Interviewer: The target is a PA14 domain-containing protein: MTTYQQNYDETYPFSNQTMNTTLAASTAISWTVPGDSKITYRAKFSVSSGADVWVRLNDIAVVPVSNTVTETSNQERIDVWFQRYVRGGDTLSFISTGTPQVGVSLLQLPIAN

The starting minibinder is: SRHEMRRLIERMAAVVEQVPDEELAAVDPDDEESFHRMQVVLQQRYPEMARIVEEMKQFSEEENLELTEGLREVIREEQERQREERRRNQ

The predicted pose of the binder on its target:
């Protein structure tokens, strides 16, 4: 089975590479995307309903100050329809003030060209 | 619960003592990014810290905040101990 069939013949297959965890409040974690930088994934994120969870690419997530627009590059709050491209070897750091569940599903994209 | 929290803080202190002096000195426990960076380093480098964080998931949000403040204080105390040790050695 080749990766091109999964991406061409079927749209939106279930991921076989997932990360699921529960956060401890105000405790940052970091997770490394499998593979190397030649592998690109579309990452789909899920969080417990009503939770504020921040994810940061290739750096450590911090809870933003409520009145600060941003000085935290590559960090976003995870929303209901939150997907981003990531590469193997990237790190994703998560933090929340609560104890939500967080899930990431990786869909490997076809190798370009 | 309070006894369990005290035990976790003692275990955190034991882990922080293992951090090389120069790395610990670089931490600013009052700067959120610096502190959270050390939290991640501790979890990744020391399996005991990863176990502590896993156990924290069973506590309430309020208790987790107290434990996080406990870790911050553990770092401050170890930094002060190292600073005092250097003064005695000169």
């Amino acid at each position: 089975m080749t990766t091109y069939q999964q991406n061409y013949d079927e749209t939106y297959p279930f991921s076989n590479q997932t990360m699921n965890t529960t956060l401890a409040a105000s405790t940052a974690i970091s997770w490394t995307v499998p593979g190397d930088s030649k592998i690109t994934y579309r990452a789909k994120f899920s969080v417990s309903s009503g939770a504020d969870v921040w994810v940061r690419l290739n750096d450590i997530a911090v809870v933003p100050v409520s009145n600060t627009v941003t000085e935290t590059s590559n960090q976003e709050r995870i929303d209901v329809w939150f997907q981003r491209y990531v590469r193997g070897g990237d790190t994703l750091s998560f933090i929340s003030t609560g104890t939500p569940q967080v899930g990431v599903s990786l869909l490997q994209l076809p190798i370009a060209n | 619960s309070r006894h369990e929290m005290r035990r976790l803080i003692e275990r955190m202190a034991a882990v922080v003592e293992q951090v090389p002096d120069e790395e610990l000195a670089a931490v600013d426990p009052d700067d959120e990014e610096s502190f959270h960076r050390m939290q991640v380093v501790l979890q990744q480098r020391y399996p005991e810290m990863a176990r502590i964080v896993e156990e924290m998931k069973q506590f309430s949000e309020e208790e987790n905040l107290e434990l996080t403040e406990g870790l911050r204080e553990v770092i401050r105390e170890e930094q002060e101990r190292q600073r005092e040790e250097r003064r005695r050695n000169q």

All structures and binding effects here are computed predictions rather than laboratory measurements.

Say what Gln43Trp with Asn64Phe does to the binder's interaction with the target.

Designer: The pair greatly loosens the predicted interaction. Gln43 on binder helix 3 and Asn64 on helix 5 hydrogen-bond to the backbone of target Ala28 and Ala25, respectively. The variant has no reliable pose. Bulky aromatics probably cannot replace those amides, though neither swap is isolated.

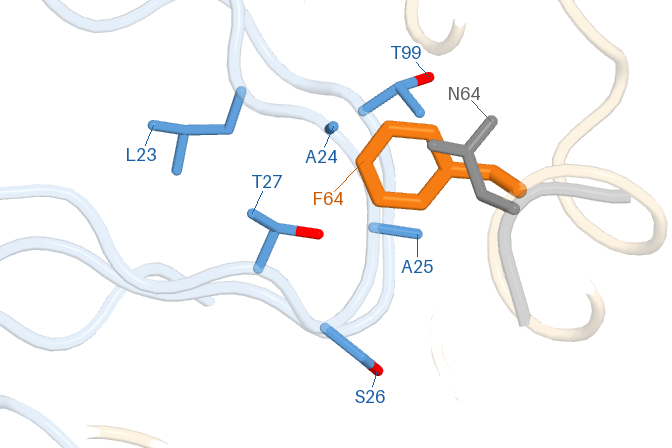
Asn64Phe on the earlier pose near target Ala25, with the old side chain gray, the new one orange and target residues blue. Each close-up shows one of several predicted models, with close polar atoms joined by dashes; the text goes by what most predictions agree on, which may be fewer bonds.

Interviewer: Can you help me understand how Lys57Ile affects recognition of the target?

Designer: Predicted recognition suffers badly. From binder helix 4, Lys57 hydrogen-bonds to target Thr21 and the backbone of Thr22, and rests against Thr22. Isoleucine is shorter and its side chain donates no hydrogen bond, which may explain why the variant cannot be placed confidently.

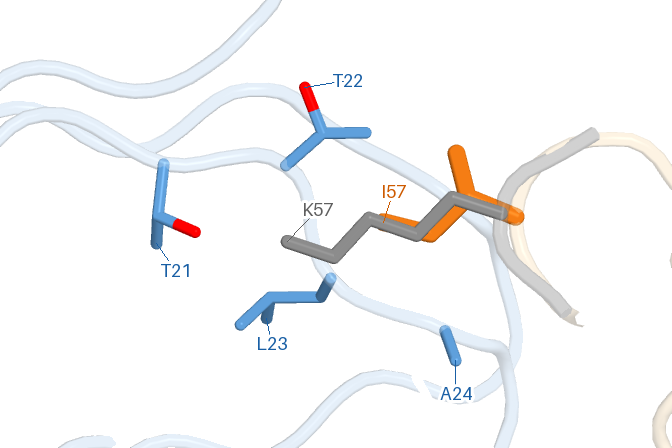
Lys57Ile beside target Thr21 through Ala24.

Interviewer: Could Arg37Gln with Met56Asp give a tighter hold?

Designer: No, a far looser one is predicted. Arg37 on helix 3 forms a salt bridge with target Asp59 and leans on Ile60, while Met56 on helix 4 touches target Ala24. No dependable pose emerges. Losing the positive charge could hurt, as could putting an acid against a methyl group.

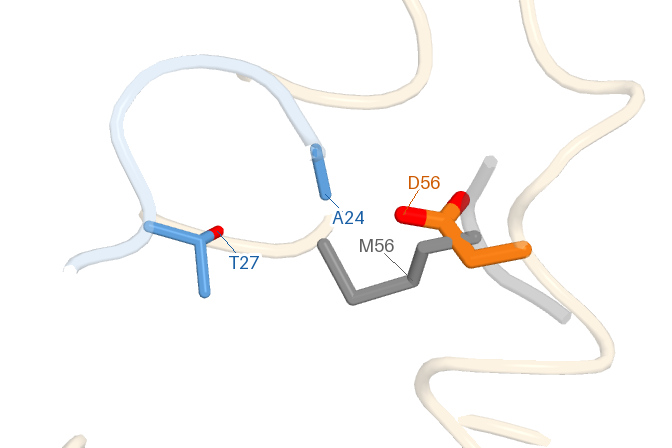
Met56Asp on the earlier pose, near target Ala24 and Thr27.

Interviewer: Would His36Lys with Arg37His count as affinity-maturing?

Designer: No, predicted affinity erodes sharply, and the binding position becomes uncertain. His36 on helix 3 nestles against target Ala28, Val62 and Ile95, a nonpolar patch that probably suits a ring better than charged lysine. At binder position 37, a mostly neutral histidine is unlikely to preserve the salt bridge.

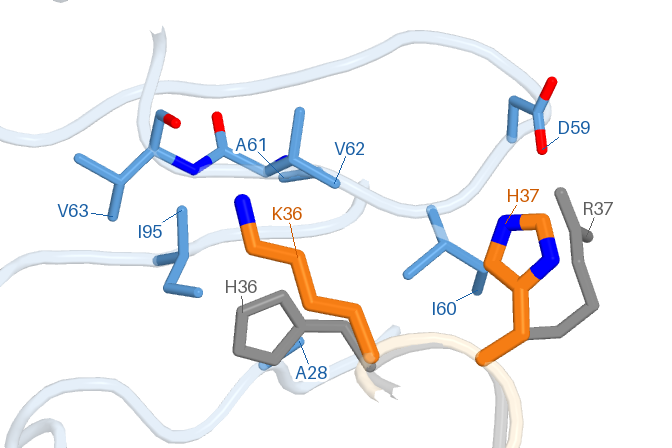
His36Lys and Arg37His on the earlier pose, near target Ala28, Asp59, Val62 and Ile95.

Interviewer: Say what Glu33Gln does to the interaction.

Designer: It tightens the predicted interaction. Glu33 on helix 3 forms a salt bridge with target Arg56 and touches Val62, but also sits near the target's negative Asp59. Glutamine hydrogen-bonds to both Arg56 and Asp59, so relief of repulsion plausibly outweighs the lost bridge in this setting. This becomes the best design so far.

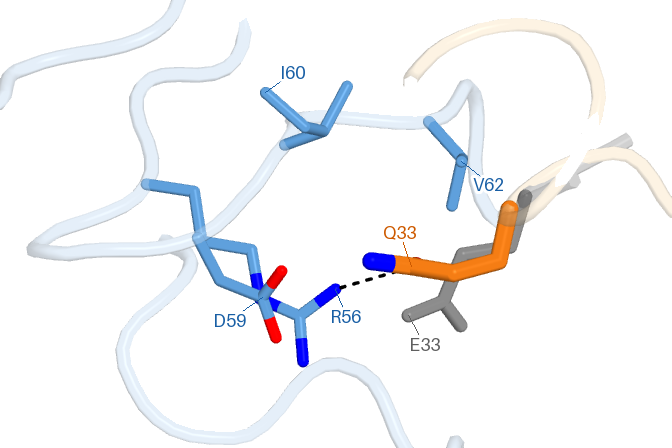
Glu33Gln beside target Arg56, Asp59 and Val62.

Interviewer: Building on that, how do Gln43Lys and Glu61Ala affect recognition?

Designer: Recognition is expected to suffer greatly, with no trustworthy pose. Lysine may fit poorly where Gln43 bonds to the backbone of target Ala28. On helix 5, alanine removes most of the side chain that Glu61 lays against target Ala25 and Gly98. Either swap could be responsible.

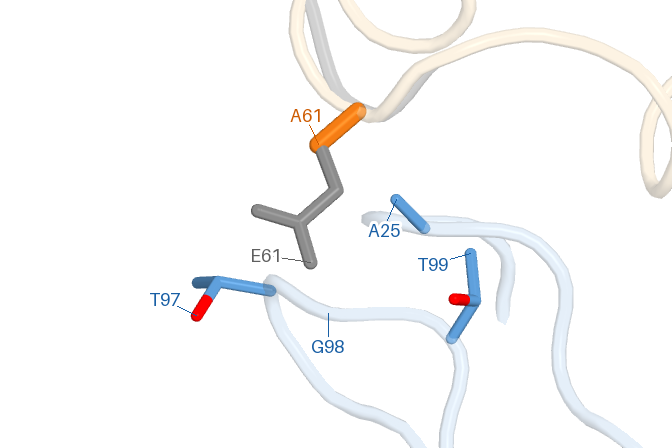
Glu61Ala on the earlier pose, near target Ala25 and Gly98.

Interviewer: Could Gln39Glu with Arg51Glu tighten the hold?

Designer: No, the modelled hold is much looser, and the placement is unresolved. Gln39 on helix 3 lies against target Thr27 and hydrogen-bonds to the backbone of Ala28. Glutamate lacks the amide's donor group, a plausible cost. Arg51 on helix 4 has no lasting target contact, but reversing its charge could matter too.

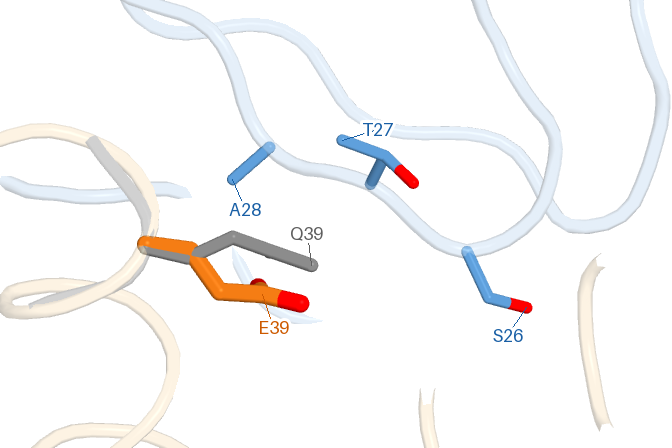
Gln39Glu on the earlier pose, near target Ser26, Thr27 and Ala28.

Interviewer: Would Gln44Glu mature affinity?

Designer: No, computed affinity falls steeply. Either side chain on helix 3 only grazes target Ser30. Elsewhere, binder Val40 gains contact with that serine, but Lys57 loses its bond to target Thr21, and binder Glu61 and Asn64 lose their respective packing and backbone bond at target Ala25. The added charge may shift the docking, though the local contacts don't explain how.

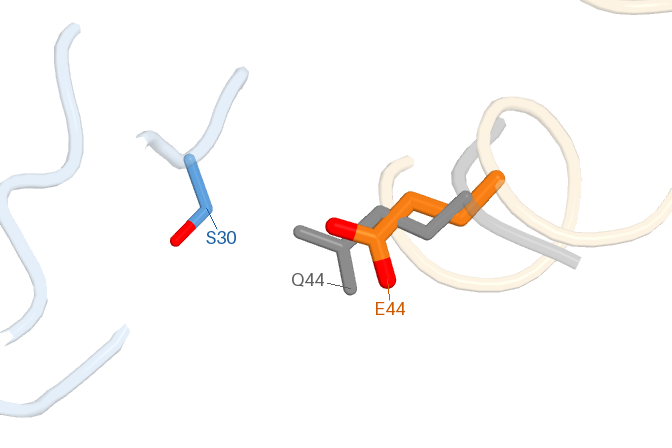
Gln44Glu beside target Ser30.

Interviewer: Say what His36Tyr with Lys57Asp does to the interaction.

Designer: It loosens the predicted interaction severely, leaving no convincing pose. Tyrosine still offers a ring to target Ala28, Val62 and Ile95. Aspartate lacks lysine's reach and its donor group for target Thr21 and Thr22, making it the likelier cause, although this pair cannot establish that.

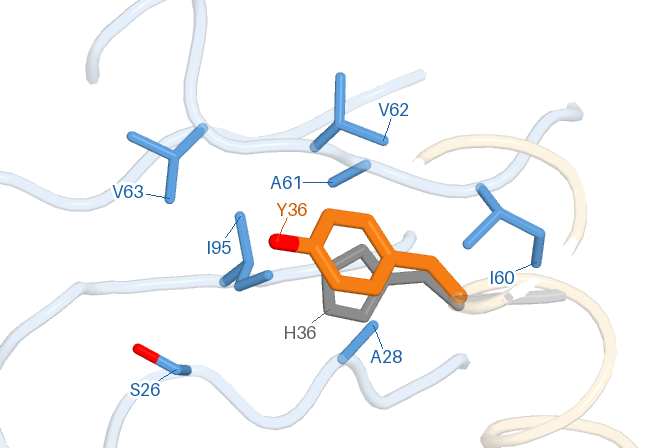
His36Tyr on the earlier pose, near target Ala28, Val62 and Ile95.

Interviewer: I wonder how Asn64Gln with Val74Ile affects recognition.

Designer: Predicted recognition improves greatly. On helix 5, Gln64 keeps the backbone bond to target Ala25, while position 74 makes no lasting target contact with either side chain. Binder Gln39 gains a backbone bond to target Ser26, and binder Val40 and Glu61 now meet target Ser30 and Thr99, respectively. Lys57 stops packing against target Thr22, and Glu61 against target Ala25. The longer amide may let the helices settle better, or isoleucine may help internally. Both swaps join Glu33Gln in the best design so far.

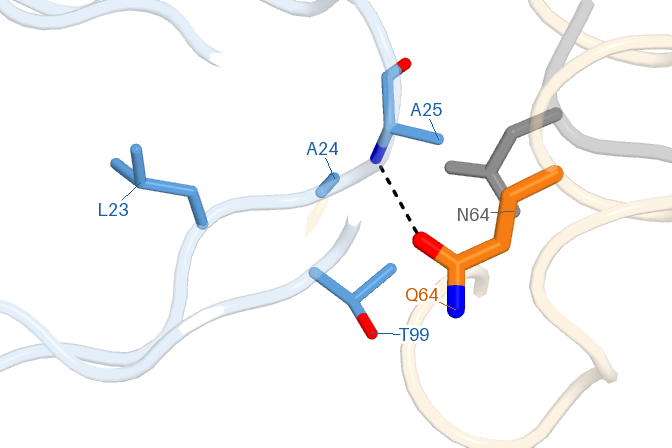
Asn64Gln near target Ala24, Ala25 and Thr99.

Interviewer: Could Arg6Glu with Gln79Asn give a tighter hold?

Designer: No, the predicted hold stays similar. These positions, on helices 1 and 5, have no persistent contact with the target before or after, which probably explains the tolerance. Neither swap is kept.

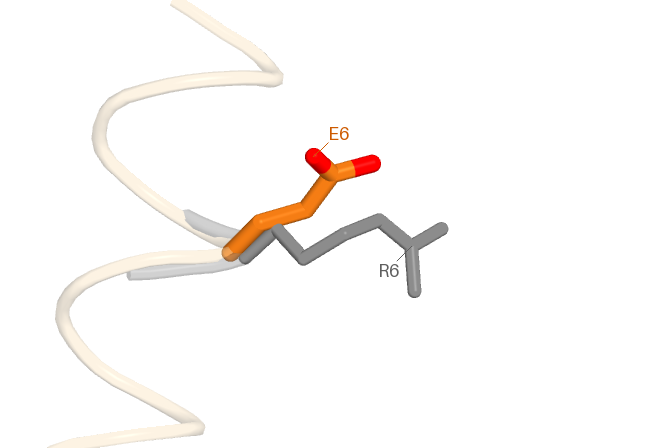
Arg6Glu, with no target residue close enough to draw.

Interviewer: Would Leu65Ile with Thr68Ser be affinity-maturing?

Designer: No, it erodes predicted affinity. On helix 5, Leu65 rests against target Ala25, whereas isoleucine only brushes that area. Binder Thr68 hydrogen-bonds to target Thr27 and the Ala25 backbone while pressing against Ser26. Serine instead bonds only to the Ser26 backbone. Both swaps are conservative, so exact shape seems to matter along this loop.

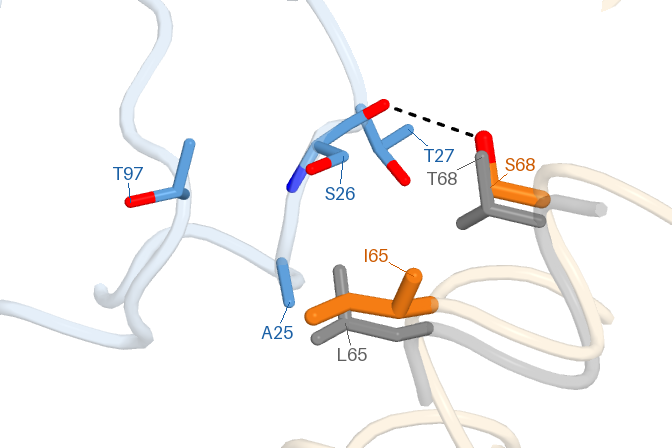
Leu65Ile and Thr68Ser near target Ala25, Ser26, Thr27 and Thr97.

Interviewer: Say what Thr68Met does on its own.

Designer: It loosens the modelled interaction. Methionine lies against target Thr27 but gives up threonine's hydrogen bonds. Binder Met56 gains contact with target Ala24, apparently too little to make up for the missing hydroxyl.

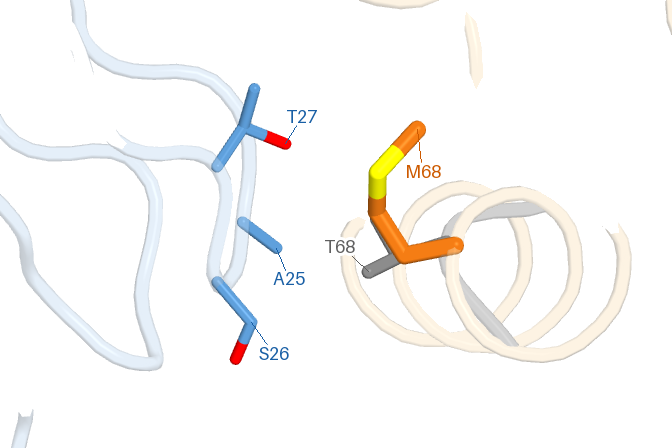
Thr68Met beside target Ala25, Ser26 and Thr27.

Interviewer: Help me understand the effect of Lys57Ala with Gln64Met on recognition.

Designer: Recognition suffers heavily in the prediction, and no clear pose remains. Binder Lys57 and Gln64 bond to the backbone of target Thr22 and Ala25, respectively, and the lysine also touches target Ala24. Neither replacement offers a comparable polar group, so either loss could contribute.

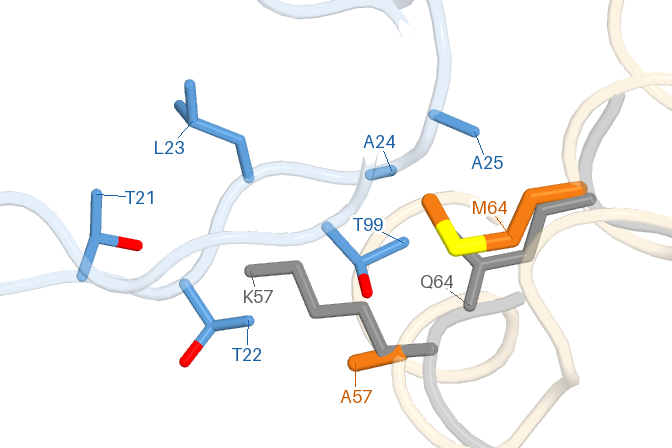
Lys57Ala and Gln64Met on the earlier pose, near target Thr22, Ala24 and Ala25.

Interviewer: Could Lys57Glu with Glu61Met strengthen the hold?

Designer: No, a much looser hold is expected, without a settled pose. Glutamate cannot donate lysine's hydrogen bond to the backbone of target Thr22. Methionine may also disturb the fit Glu61 has against target Gly98 and Thr99, but the effects cannot be separated.

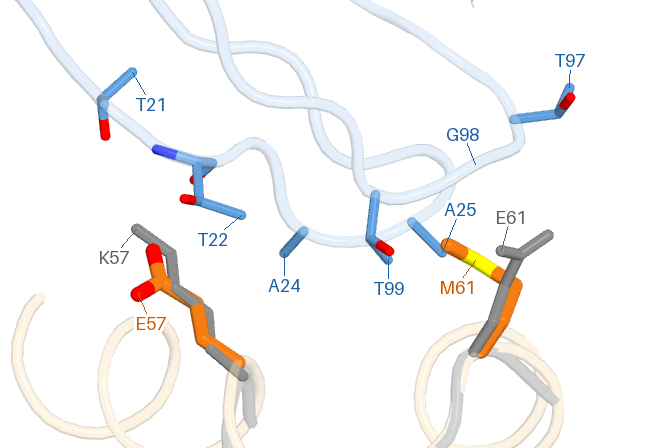
Lys57Glu and Glu61Met on the earlier pose, near target Thr22, Gly98 and Thr99.

Interviewer: Would Gln33Trp with His36Ile mature affinity?

Designer: No, predicted affinity drops sharply, and the docking is uncertain. In the best design so far, Gln33 only skims target Arg56, Asp59 and Val62. Tryptophan may crowd that largely charged spot, while branched isoleucine may fit the target's nonpolar patch less well than flat histidine.

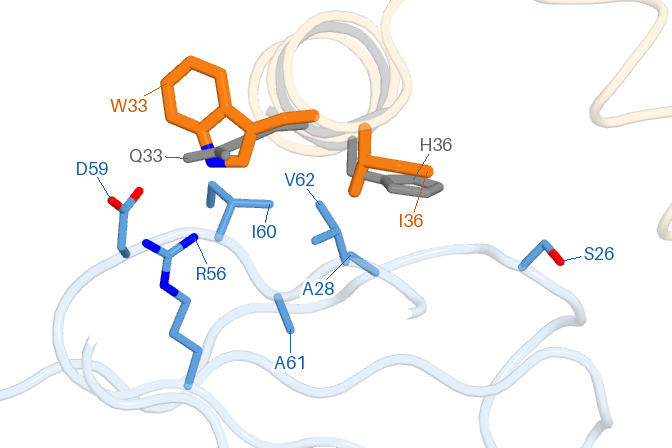
Gln33Trp and His36Ile near target Ala28, Arg56, Asp59 and Val62.

Interviewer: Say what Thr68His does to the interaction.

Designer: It greatly loosens the computed interaction. Histidine touches target Ser26 and bonds to its backbone, but threonine's bonds to target Ala25 and Thr27 disappear. Binder Gln39 also loses its backbone bond to target Ser26. The larger ring seems to disrupt a network that a small hydroxyl side chain fits.

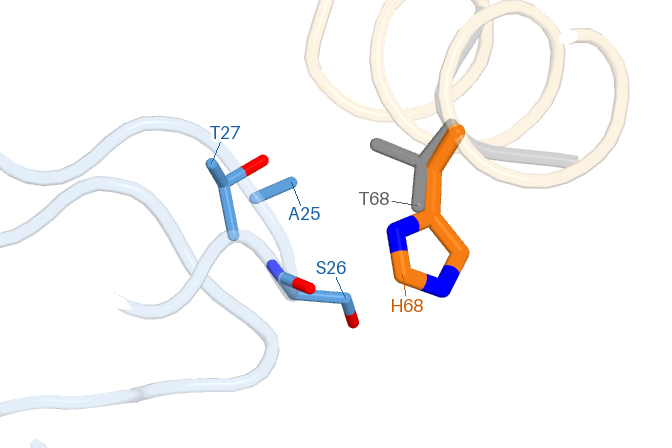
Thr68His beside target Ala25, Ser26 and Thr27.

Interviewer: I wonder what Gln33Glu with His36Tyr means for recognition.

Designer: Predicted recognition looks essentially the same, so neither swap is kept. Glu33 regains the salt bridge to target Arg56 and contact with Val62, along with the nearby like charge of Asp59. Tyr36 covers target Ala28, Val62 and Ile95 as histidine does. The swaps might offset each other, but tyrosine appears tolerable, which points to Lys57Asp in their earlier pairing.

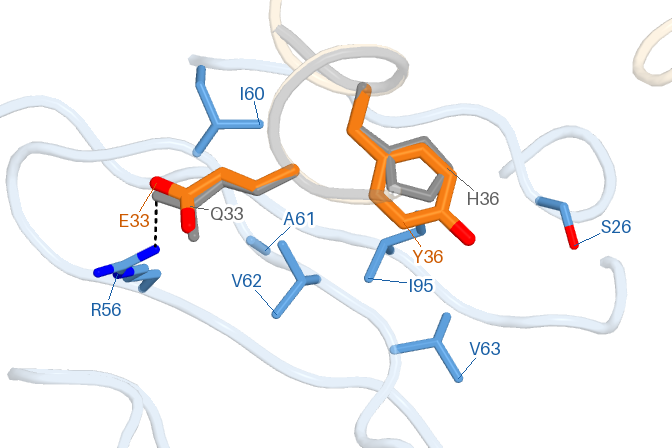
Gln33Glu and His36Tyr near target Arg56, Val62 and Ile95.

Interviewer: Could Gln43Arg with Glu61Lys give a tighter hold?

Designer: No, the predicted hold is far looser, with no reliable placement. Arginine may be too long to reproduce Gln43's backbone bond to target Ala28, and lysine reverses the charge beside target Gly98 and Thr99. Neither position is ever changed alone, so their shares remain unclear.

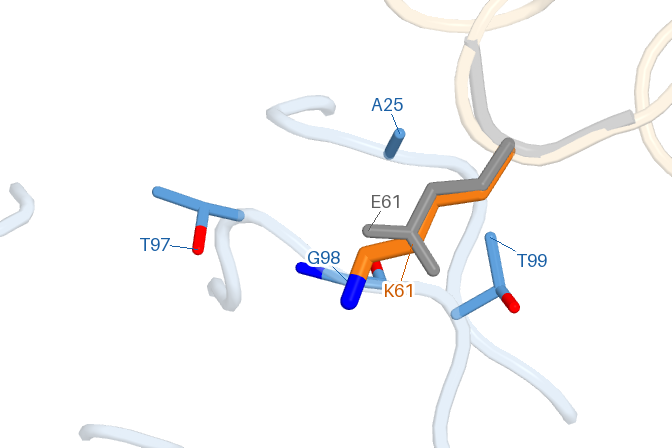
Glu61Lys on the earlier pose, near target Gly98 and Thr99.

Interviewer: Which design comes out best overall?

Designer: The one carrying Glu33Gln, Asn64Gln and Val74Ile. It is predicted to bind far better than the start, with a confidently modelled interface.

Its sequence is: SRHEMRRLIERMAAVVEQVPDEELAAVDPDDEQSFHRMQVVLQQRYPEMARIVEEMKQFSEEEQLELTEGLREIIREEQERQREERRRNQ

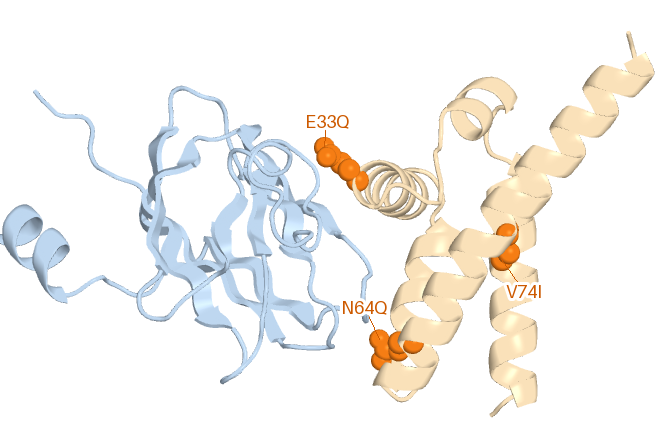
The final complex, with the target pale blue, the binder pale orange and side chains differing from the start as orange spheres.

Interviewer: What does this target want from a binder?

Designer: The predictions favor polar side chains of the proper length reaching the target's backbone between Thr22 and Ala28. Binder Lys57 serves target Thr22, binder Gln64 and Thr68 serve target Ala25, and binder Gln39 and Gln43 serve target Ala28. Gln39 also bonds to target Ser26, and Thr68 to target Thr27.

Around that network, they favor a ring at binder position 36 against target Ala28, Val62 and Ile95, and a positive Arg37 opposite target Asp59. Binder Val40, Val53 and Leu65 supply nonpolar packing, while Glu61 lies against target Gly98 and Thr99. Neutral glutamine at binder position 33 helps in the starting design, though its advantage may depend on its surroundings.

The clearest things to avoid, judging from single swaps, are isoleucine at binder position 57, larger residues at 68 and an acid at 44. Paired swaps also argue, less directly, against aromatic or positive residues at 43, an acid at 39 or 57, and nonpolar residues at 64. Along this stretch of the target, the predictions favor keeping well-placed hydrogen bonds over adding hydrophobic bulk.